# Reading a binder interface, swap by swap

The target is 6,7-dimethyl-8-ribityllumazine synthase, from bacteria.

Target sequence: MSGSIVHEGTLSAAAQRVAIVAARFNDEIVSQLITGALSAHRKAGGKSADVEVVRVPGAFELPVAARRLAFAGQFTAIVALGCVVRGDTPHFDFVAGECARGLMQVALDTGVPVIFGVLTTETFEQAQERASVTRMNKGGESMHAALEMASLLTRW

Starting design, a 67-residue minibinder: GLSKEFKEALAEFRADLNSAEAFRKLLKAAKTDEDREKVYDAEVEFIEHGSNEEVAKLFADWVIENR

Predicted starting complex, target first:
Amino acid sequence: MSGSIVHEGTLSAAAQRVAIVAARFNDEIVSQLITGALSAHRKAGGKSADVEVVRVPGAFELPVAARRLAFAGQFTAIVALGCVVRGDTPHFDFVAGECARGLMQVALDTGVPVIFGVLTTETFEQAQERASVTRMNKGGESMHAALEMASLLTRW
Amino acid sequence: GLSKEFKEALAEFRADLNSAEAFRKLLKAAKTDEDREKVYDAEVEFIEHGSNEEVAKLFADWVIENR
């Protein structure tokens, strides 16, 4: 057996306050992501009062809202939720790319884990499958990642 | 506590997690913060065991309206 020290997080929501910042664009999709994330937090032992949901117009606005939440100092993780489906123009790559870059910058600047739960798909049907709480439930998976990172960073 | 009306609606929905009709009754019966907490518990059960996309959409709509 290795003598190495291993640090791991858990999926427990105990003592974890999480902010969800969620885009309204493609709300049929994003509402499923929100639902899955909230359910995952509750299944992990969380209380409704320990999650705050902030709505923004679209994925491009996610980083500035996440930054404000991270600097508030009361959240141990942030879950960013959105949906960008490839259109006929190069705007898809710009919106998705700058969103991801901005969210990473928030995490690095603040030390608060920011989970990229923004769907970036070729089709709307792919987004529906990924977001559906009864299918792939990517919102729930995003919250699981948030809880793991929050617990890791608050212990370590 | 929970009202008799709410308890009955909750039990009805829990007996058939795929029933949109039962879910609508549950939401109509939910009057207090305690009731709403139980609706969130039922959401976890639905995500674990249900499959009806109409119910999934109704949960999502309710969540947005109550947050």

Everything said here about structure or binding is computed; none of it has been measured in an experiment.

## 1. A56L

Start with A56, on the binder's helix 4. In the template, its backbone hydrogen-bonds to the target's Q32. Now replace that small side chain with a larger, greasy one. Is it correct to say that the A56L design outperforms the template in binding the target?

Result: Incorrect; it is predicted to underperform by a wide margin, and the template stays as it is. The model does not settle on a placement for L56, so its new contacts cannot be read. One plausible reason is that leucine is simply too bulky for this spot.

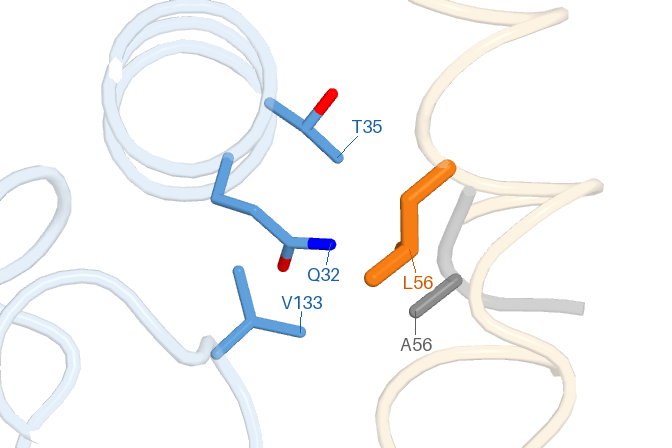
Close-up of A56L, with the old side chain in gray, the new one in orange and the target's Q32, T35 and V133 in blue. Each close-up shows one of several predicted models, with close polar atoms joined by dashes; the text goes by what most predictions agree on, which may be fewer bonds.

## 2. E37I

E37 sits on helix 3 of the binder. It forms a salt bridge with the target's R42, hydrogen-bonds to S48, and adds a backbone hydrogen bond to R42. Real talk: is E37I bad news for binding?

Result: Yes, binding is predicted to suffer badly, and E37 stays. No reliable position emerges for I37. The likely reason is charge: isoleucine has none, so it cannot form a salt bridge with R42.

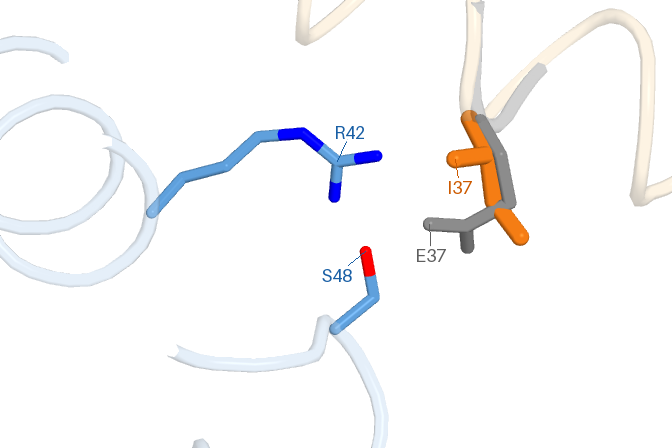
Close-up of E37I, laid onto the earlier design's pose, with the target's R42 and S48.

## 3. E43R

E43, also on helix 3, rests against the target's T35 and S39. Notice that neither of those residues is charged. Suppose E43R were introduced into the binder, turning a negative side chain into a positive one. What would happen to its binding?

Result: It would probably weaken, and the predicted drop is large. The template keeps E43. The model gives no dependable view of R43, so the contacts do not explain the size of the loss. At most, we can infer that a charged arginine finds no obvious partner in T35 or S39.

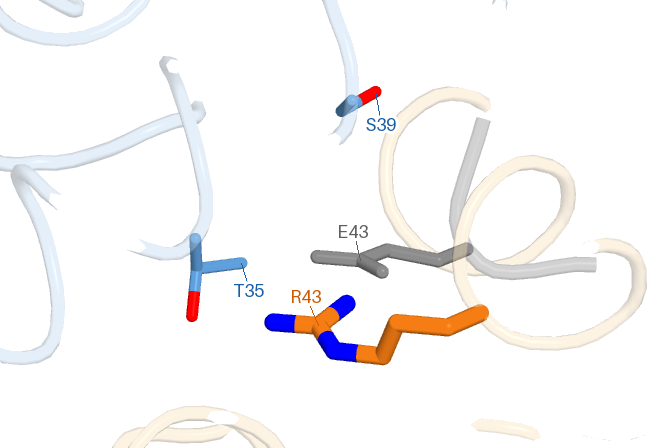
Close-up of E43R, with the target's T35 and S39.

## 4. V44D

V44, the next residue along helix 3, packs against the target's S39, R42 and K43. Two of those three are positively charged, so an acid might look tempting. Would the V44D design bind the target weaker than the template, or stronger?

Result: Weaker, most likely, and by a large predicted margin; V44 remains. D44 has no trustworthy placement in the model. Perhaps the nonpolar surface that valine offers matters more here than a negative charge does.

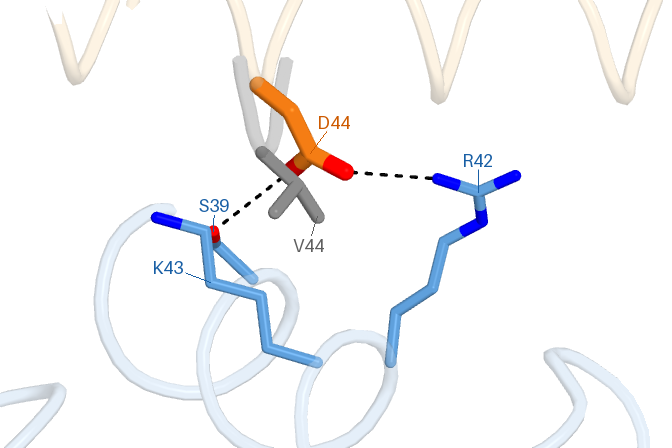
Close-up of V44D, with the target's S39, R42 and K43.

## 5. V63L

V63 lies on helix 4 and only grazes the target's I34, T35 and L38. The swap to leucine keeps the side chain nonpolar and makes it slightly larger. I'm sorry to bother you, but could you say whether V63L is a favourable change for binding the target?

Result: No, it is predicted to be strongly unfavourable, so V63 stays. L63 cannot be placed with confidence, and such light contacts do not explain so large a loss. Limited room for a bigger side chain is a possibility, no more.

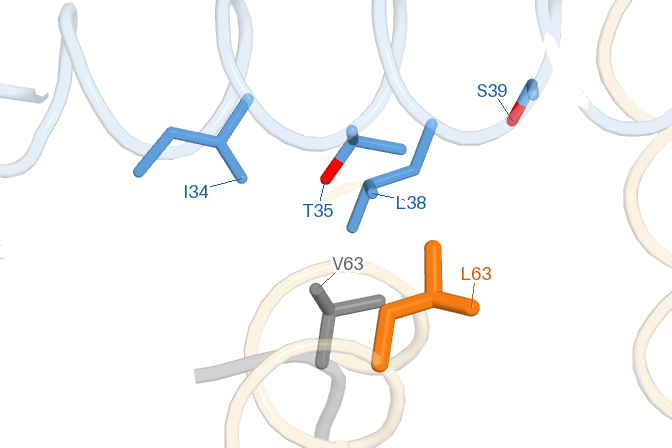
Close-up of V63L, with the target's I34, T35, L38 and S39.

## 6. E37R

Return to E37, with its salt bridge to the target's R42 and its hydrogen bond to S48. This time the charge is reversed rather than removed. When comparing with the template, could you kindly tell me if the E37R design has improved binding to the target?

Result: No, binding is predicted to decline sharply, and E37 is kept. The model does not fix R37 in any one place. The probable reason is that an arginine here would meet the target's R42 with the same charge, where glutamate has the opposite one.

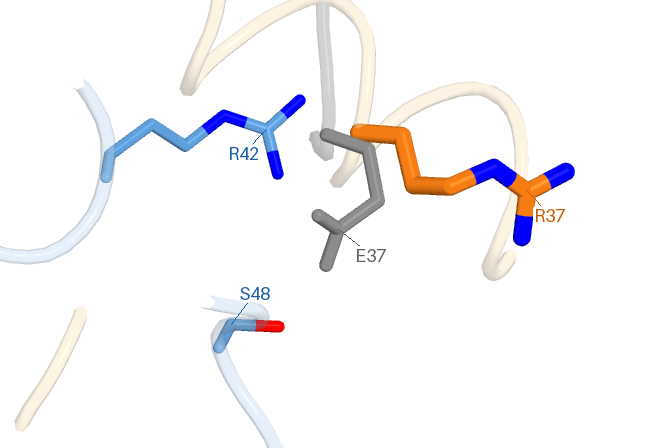
Close-up of E37R, with the target's R42 and S48.

## 7. E37F

What about a large aromatic ring in the same place? The template's E37 still has its salt bridge to R42 and its hydrogen bond to S48. Is it correct to say that the E37F design outperforms the template in binding the target?

Result: Incorrect; it is predicted to be far weaker, and the template is unchanged. Where F37 would sit is left unresolved. Like isoleucine, phenylalanine lacks the negative charge that pairs with R42, which probably accounts for at least part of the loss.

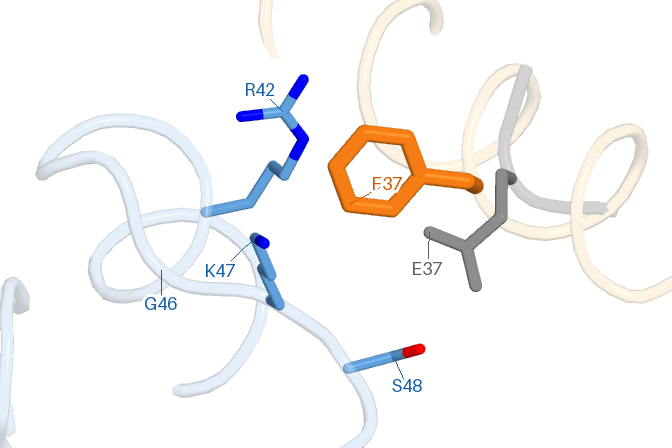
Close-up of E37F, with the target's R42, G46, K47 and S48.

## 8. V44E

V44 packs against the target's S39, R42 and K43. Glutamate carries the same charge as aspartate on a longer side chain, so it has more reach. Real talk: is V44E bad news for binding?

Result: Yes, binding is predicted to suffer, though less severely than with V44D. V44 stays. E44 has no clear position, so we cannot say whether it reaches either positive residue. As with aspartate, the loss of nonpolar surface is a reasonable suspect.

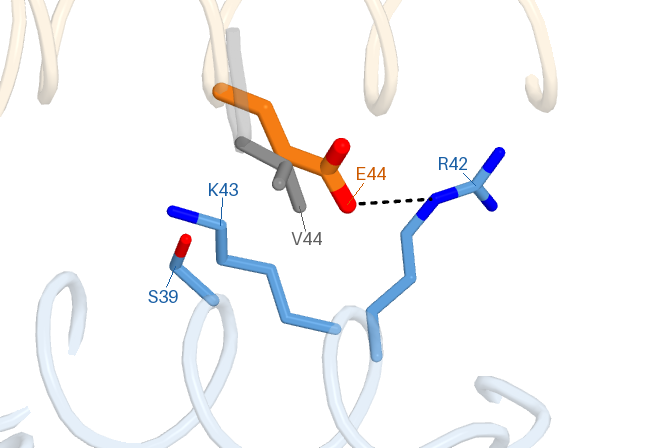
Close-up of V44E, with the target's S39, R42 and K43.

## 9. A56E

Back to helix 4, where A56 offers the target's Q32 a backbone hydrogen bond. Suppose A56E were introduced into the binder. What would happen to its binding?

Result: It would probably weaken, according to the prediction, and A56 is retained. Yet look at the contacts: E56 keeps the backbone bond to Q32, gains hydrogen bonds to S132 and T134, and packs on V133. Elsewhere, the binder's E43 loses its packing on T35 and S39. More contacts at one position need not mean a better design; the cost of fitting a longer, charged side chain may outweigh them.

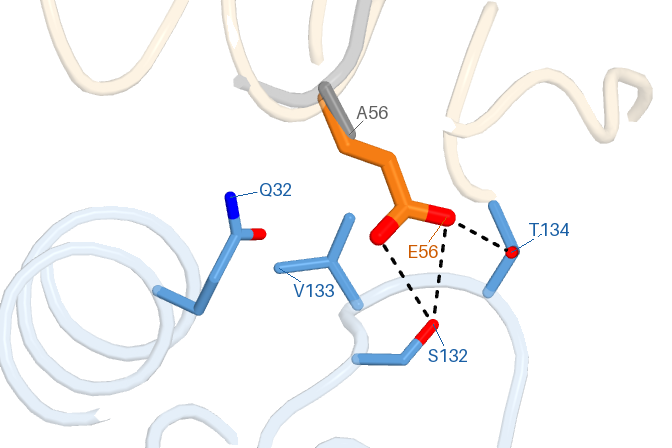
Close-up of A56E, with the target's Q32, S132, V133 and T134.

## 10. F59W

F59, on helix 4, makes only slight contact with the target's T35. Tryptophan is also aromatic, but larger. Would the F59W design bind the target weaker than the template, or stronger?

Result: Weaker, most likely, so F59 stays. W59 touches T35 just as lightly as F59 did, and the contacts therefore do not explain the predicted loss.

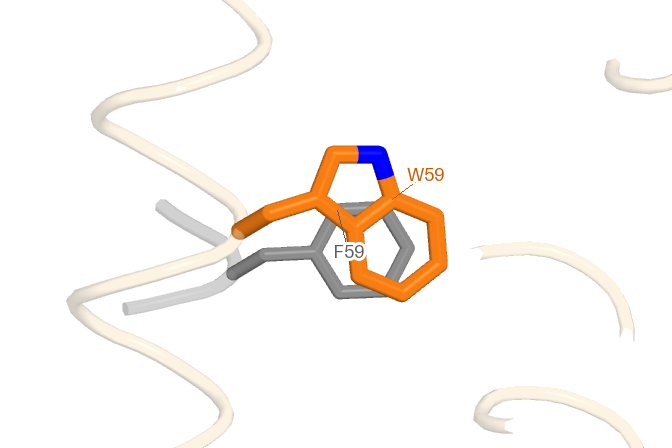
Close-up of F59W, with no target residue near enough to be drawn.

## 11. A56P

One more swap at A56, whose backbone bonds to the target's Q32. Proline is compact, but its ring makes the backbone rigid. I'm sorry to bother you, but could you say whether A56P is a favourable change for binding the target?

Result: Yes, it is predicted to be highly favourable, and P56 joins the template. P56 packs on Q32, T35 and V133, with a backbone hydrogen bond to T35. The neighbouring E53 now supplies a backbone bond to Q32. Some contacts are lost, including E48's packing on K43. A likely reason is that proline adds nonpolar contact while staying compact.

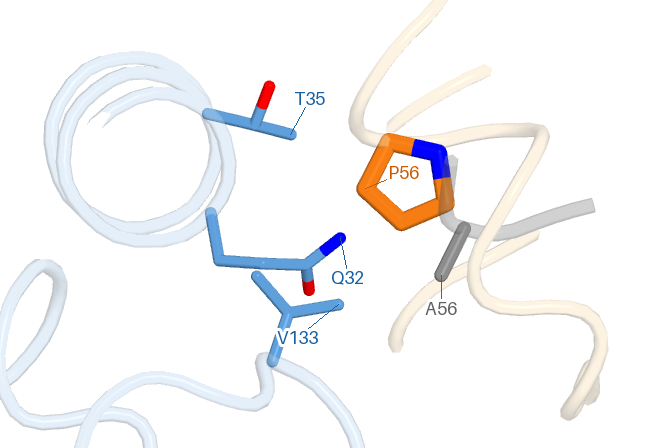
Close-up of A56P, with the target's Q32, T35 and V133.

## 12. E43M

In the template with P56, E43 packs on the target's T35 alone. Methionine is similar in length but carries no charge. When comparing with the template, could you kindly tell me if the E43M design has improved binding to the target?

Result: Yes, binding is predicted to improve, and M43 joins P56 in the template. M43 itself makes only light contact with T35 and S39. Nearby, E37 packs on S48 and Y40 on L38, while E37 loses its backbone bond to R42. Perhaps an uncharged side chain suits a spot where a charge has no partner.

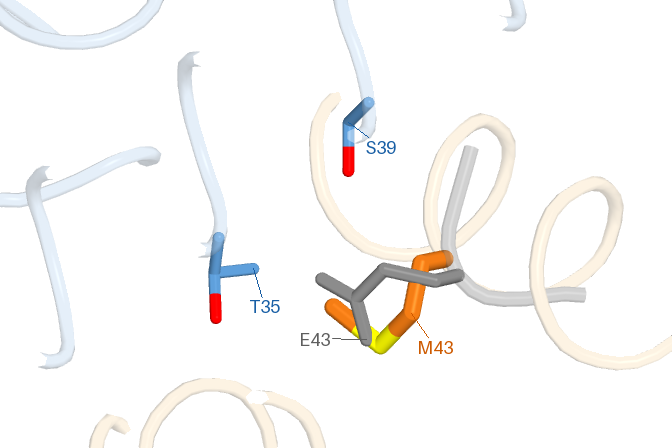
Close-up of E43M, with the target's T35 and S39.

## 13. P56A

Does position 56 still need its proline now that M43 is present? P56 packs on the target's Q32, T35 and V133 and makes a backbone hydrogen bond to T35. Is it correct to say that the P56A design outperforms the template in binding the target?

Result: Incorrect; predicted performance is on par, and the template keeps P56. A56 holds the backbone bond to T35 and still packs on T35 and V133. Those shared contacts may be why so little changes.

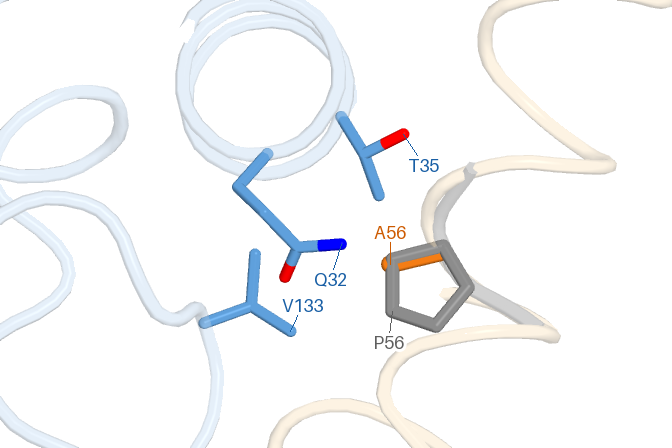
Close-up of P56A, with the target's Q32, T35 and V133.

## 14. Y40I

Y40, on helix 3, lays its aromatic ring against the target's L38, R42 and S48. Isoleucine is nonpolar but smaller, with no ring. Real talk: is Y40I bad news for binding?

Result: Yes, binding is predicted to suffer, so Y40 stays. I40 packs on R42 only, and E37 also loses its packing on S48. The smaller side chain probably covers too little of the target.

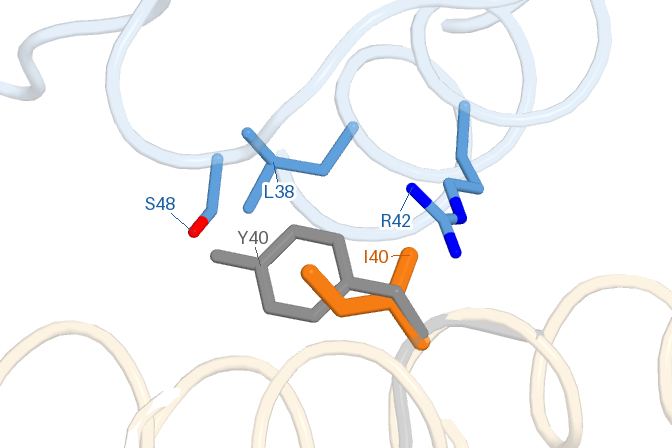
Close-up of Y40I, with the target's L38, R42 and S48.

## 15. Y40K

The same tyrosine, touching L38, R42 and S48, can also be exchanged for a long, positively charged side chain. Suppose Y40K were introduced into the binder. What would happen to its binding?

Result: It would probably weaken, and the template remains as it was. K40 packs on R42 and gains a hydrogen bond to S48, but contact with L38 is gone, as is E53's hydrogen bond to T134. Losing the aromatic ring, as in Y40I, is a likely factor.

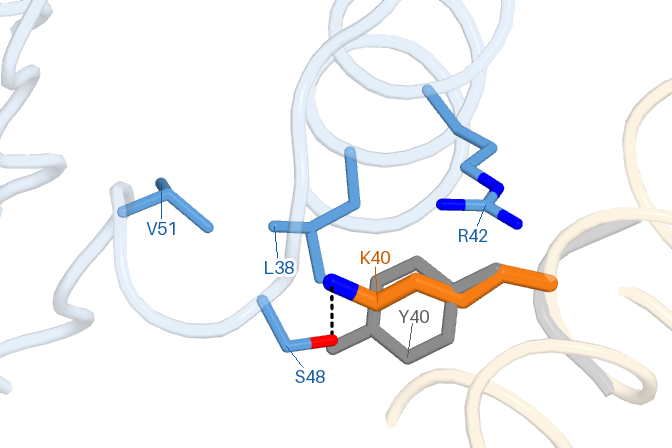
Close-up of Y40K, with the target's L38, R42, S48 and V51.

## 16. I47L

I47, further along helix 3, packs on the target's V133. Leucine has the same size and greasy character in a different shape. Would the I47L design bind the target weaker than the template, or stronger?

Result: Probably neither; the two are predicted to be roughly equal, and I47 is kept. L47 still packs on V133 and adds S39. Similar size and polarity plausibly explain the similar outcome.

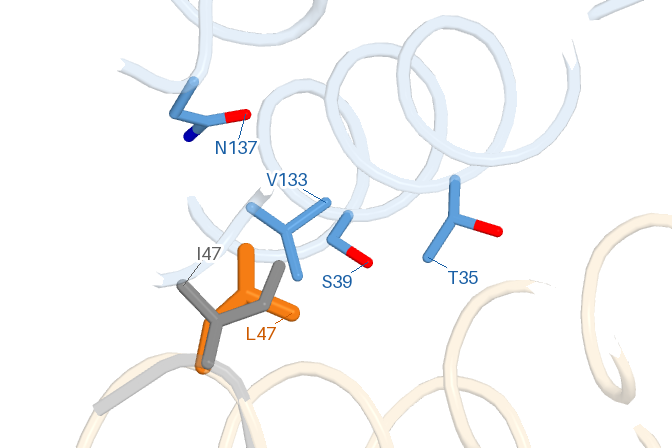
Close-up of I47L, with the target's T35, S39, V133 and N137.

## 17. R67H

R67 is the binder's last residue, in a loop, and in the template it has no lasting contact with the target. I'm sorry to bother you, but could you say whether R67H is a favourable change for binding the target?

Result: Neutral, neither favourable nor harmful, by prediction; R67 stays. H67 makes no lasting contact either, which fits the small effect. Y40 does lose its packing on L38.

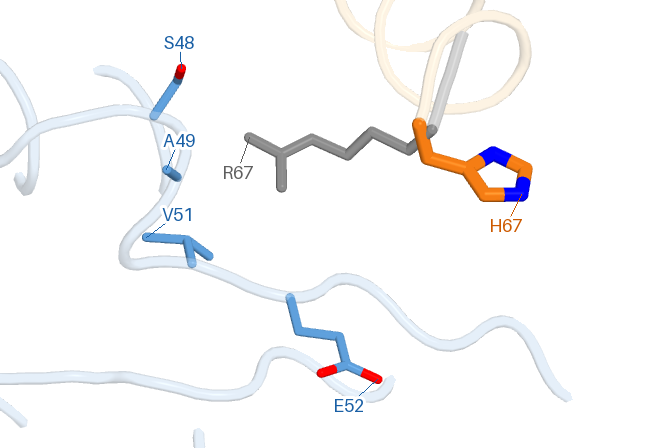
Close-up of R67H, with the target's S48, A49, V51 and E52.

## 18. I47F

I47 packs on the target's V133, and here a bulky aromatic ring takes its place. When comparing with the template, could you kindly tell me if the I47F design has improved binding to the target?

Result: No, binding is predicted to decline greatly, and the template keeps I47. F47 packs on S39, K43 and N137 but no longer on V133, while Y40 loses L38 and V44 loses S39. The ring is probably too large for the place isoleucine fills.

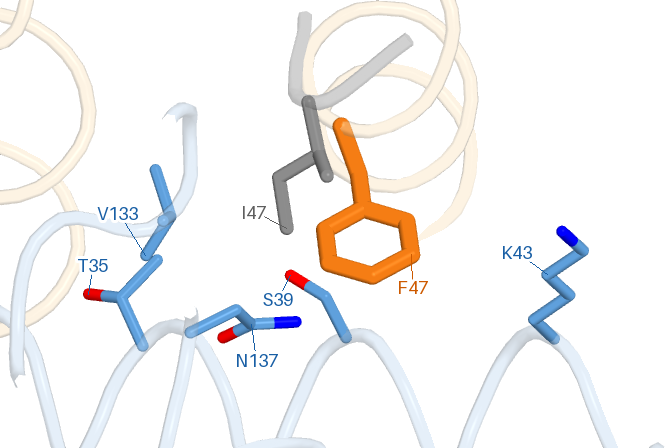
Close-up of I47F, with the target's T35, S39, K43, V133 and N137.

## What this target wants from a binder

The best design is the starting binder with two swaps, A56P and E43M, and it is predicted to bind far better than the start.

Final design: GLSKEFKEALAEFRADLNSAEAFRKLLKAAKTDEDREKVYDAMVEFIEHGSNEEVPKLFADWVIENR

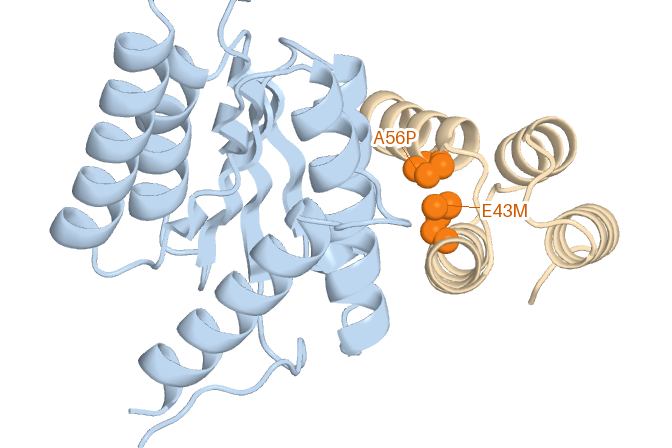
The whole final complex, target in pale blue and binder in pale orange, with the side chains that differ from the start as orange spheres.

On helix 3, the predictions favor an acid at position 37, facing the target's R42 and S48; nonpolar, aromatic and positive replacements all fare far worse. Position 40 favors tyrosine, whose ring covers L38, R42 and S48. Position 44 favors valine over either acid, despite the positive residues nearby. Position 47 accepts isoleucine or leucine against V133, but not phenylalanine. At 43, uncharged methionine is favored over glutamate, and arginine fares badly in the original background.

On helix 4, position 56 favors a compact residue. Proline helps greatly beside E43, yet alanine does about as well beside M43, so proline's value seems to depend on its surroundings. Keep V63 and F59: the larger versions tried are predicted to be worse, for reasons the contacts leave open.

Other contacts look useful but are untested by any swap: D41 with R42, E48 with K43, and F46 on V133 and T134. D61 lies close to the target's D27, which has the same charge, so it is a natural position to question. Above all, avoid giving up the charge pairing at 37, putting acids at 44, or forcing bulk into 47 and 56.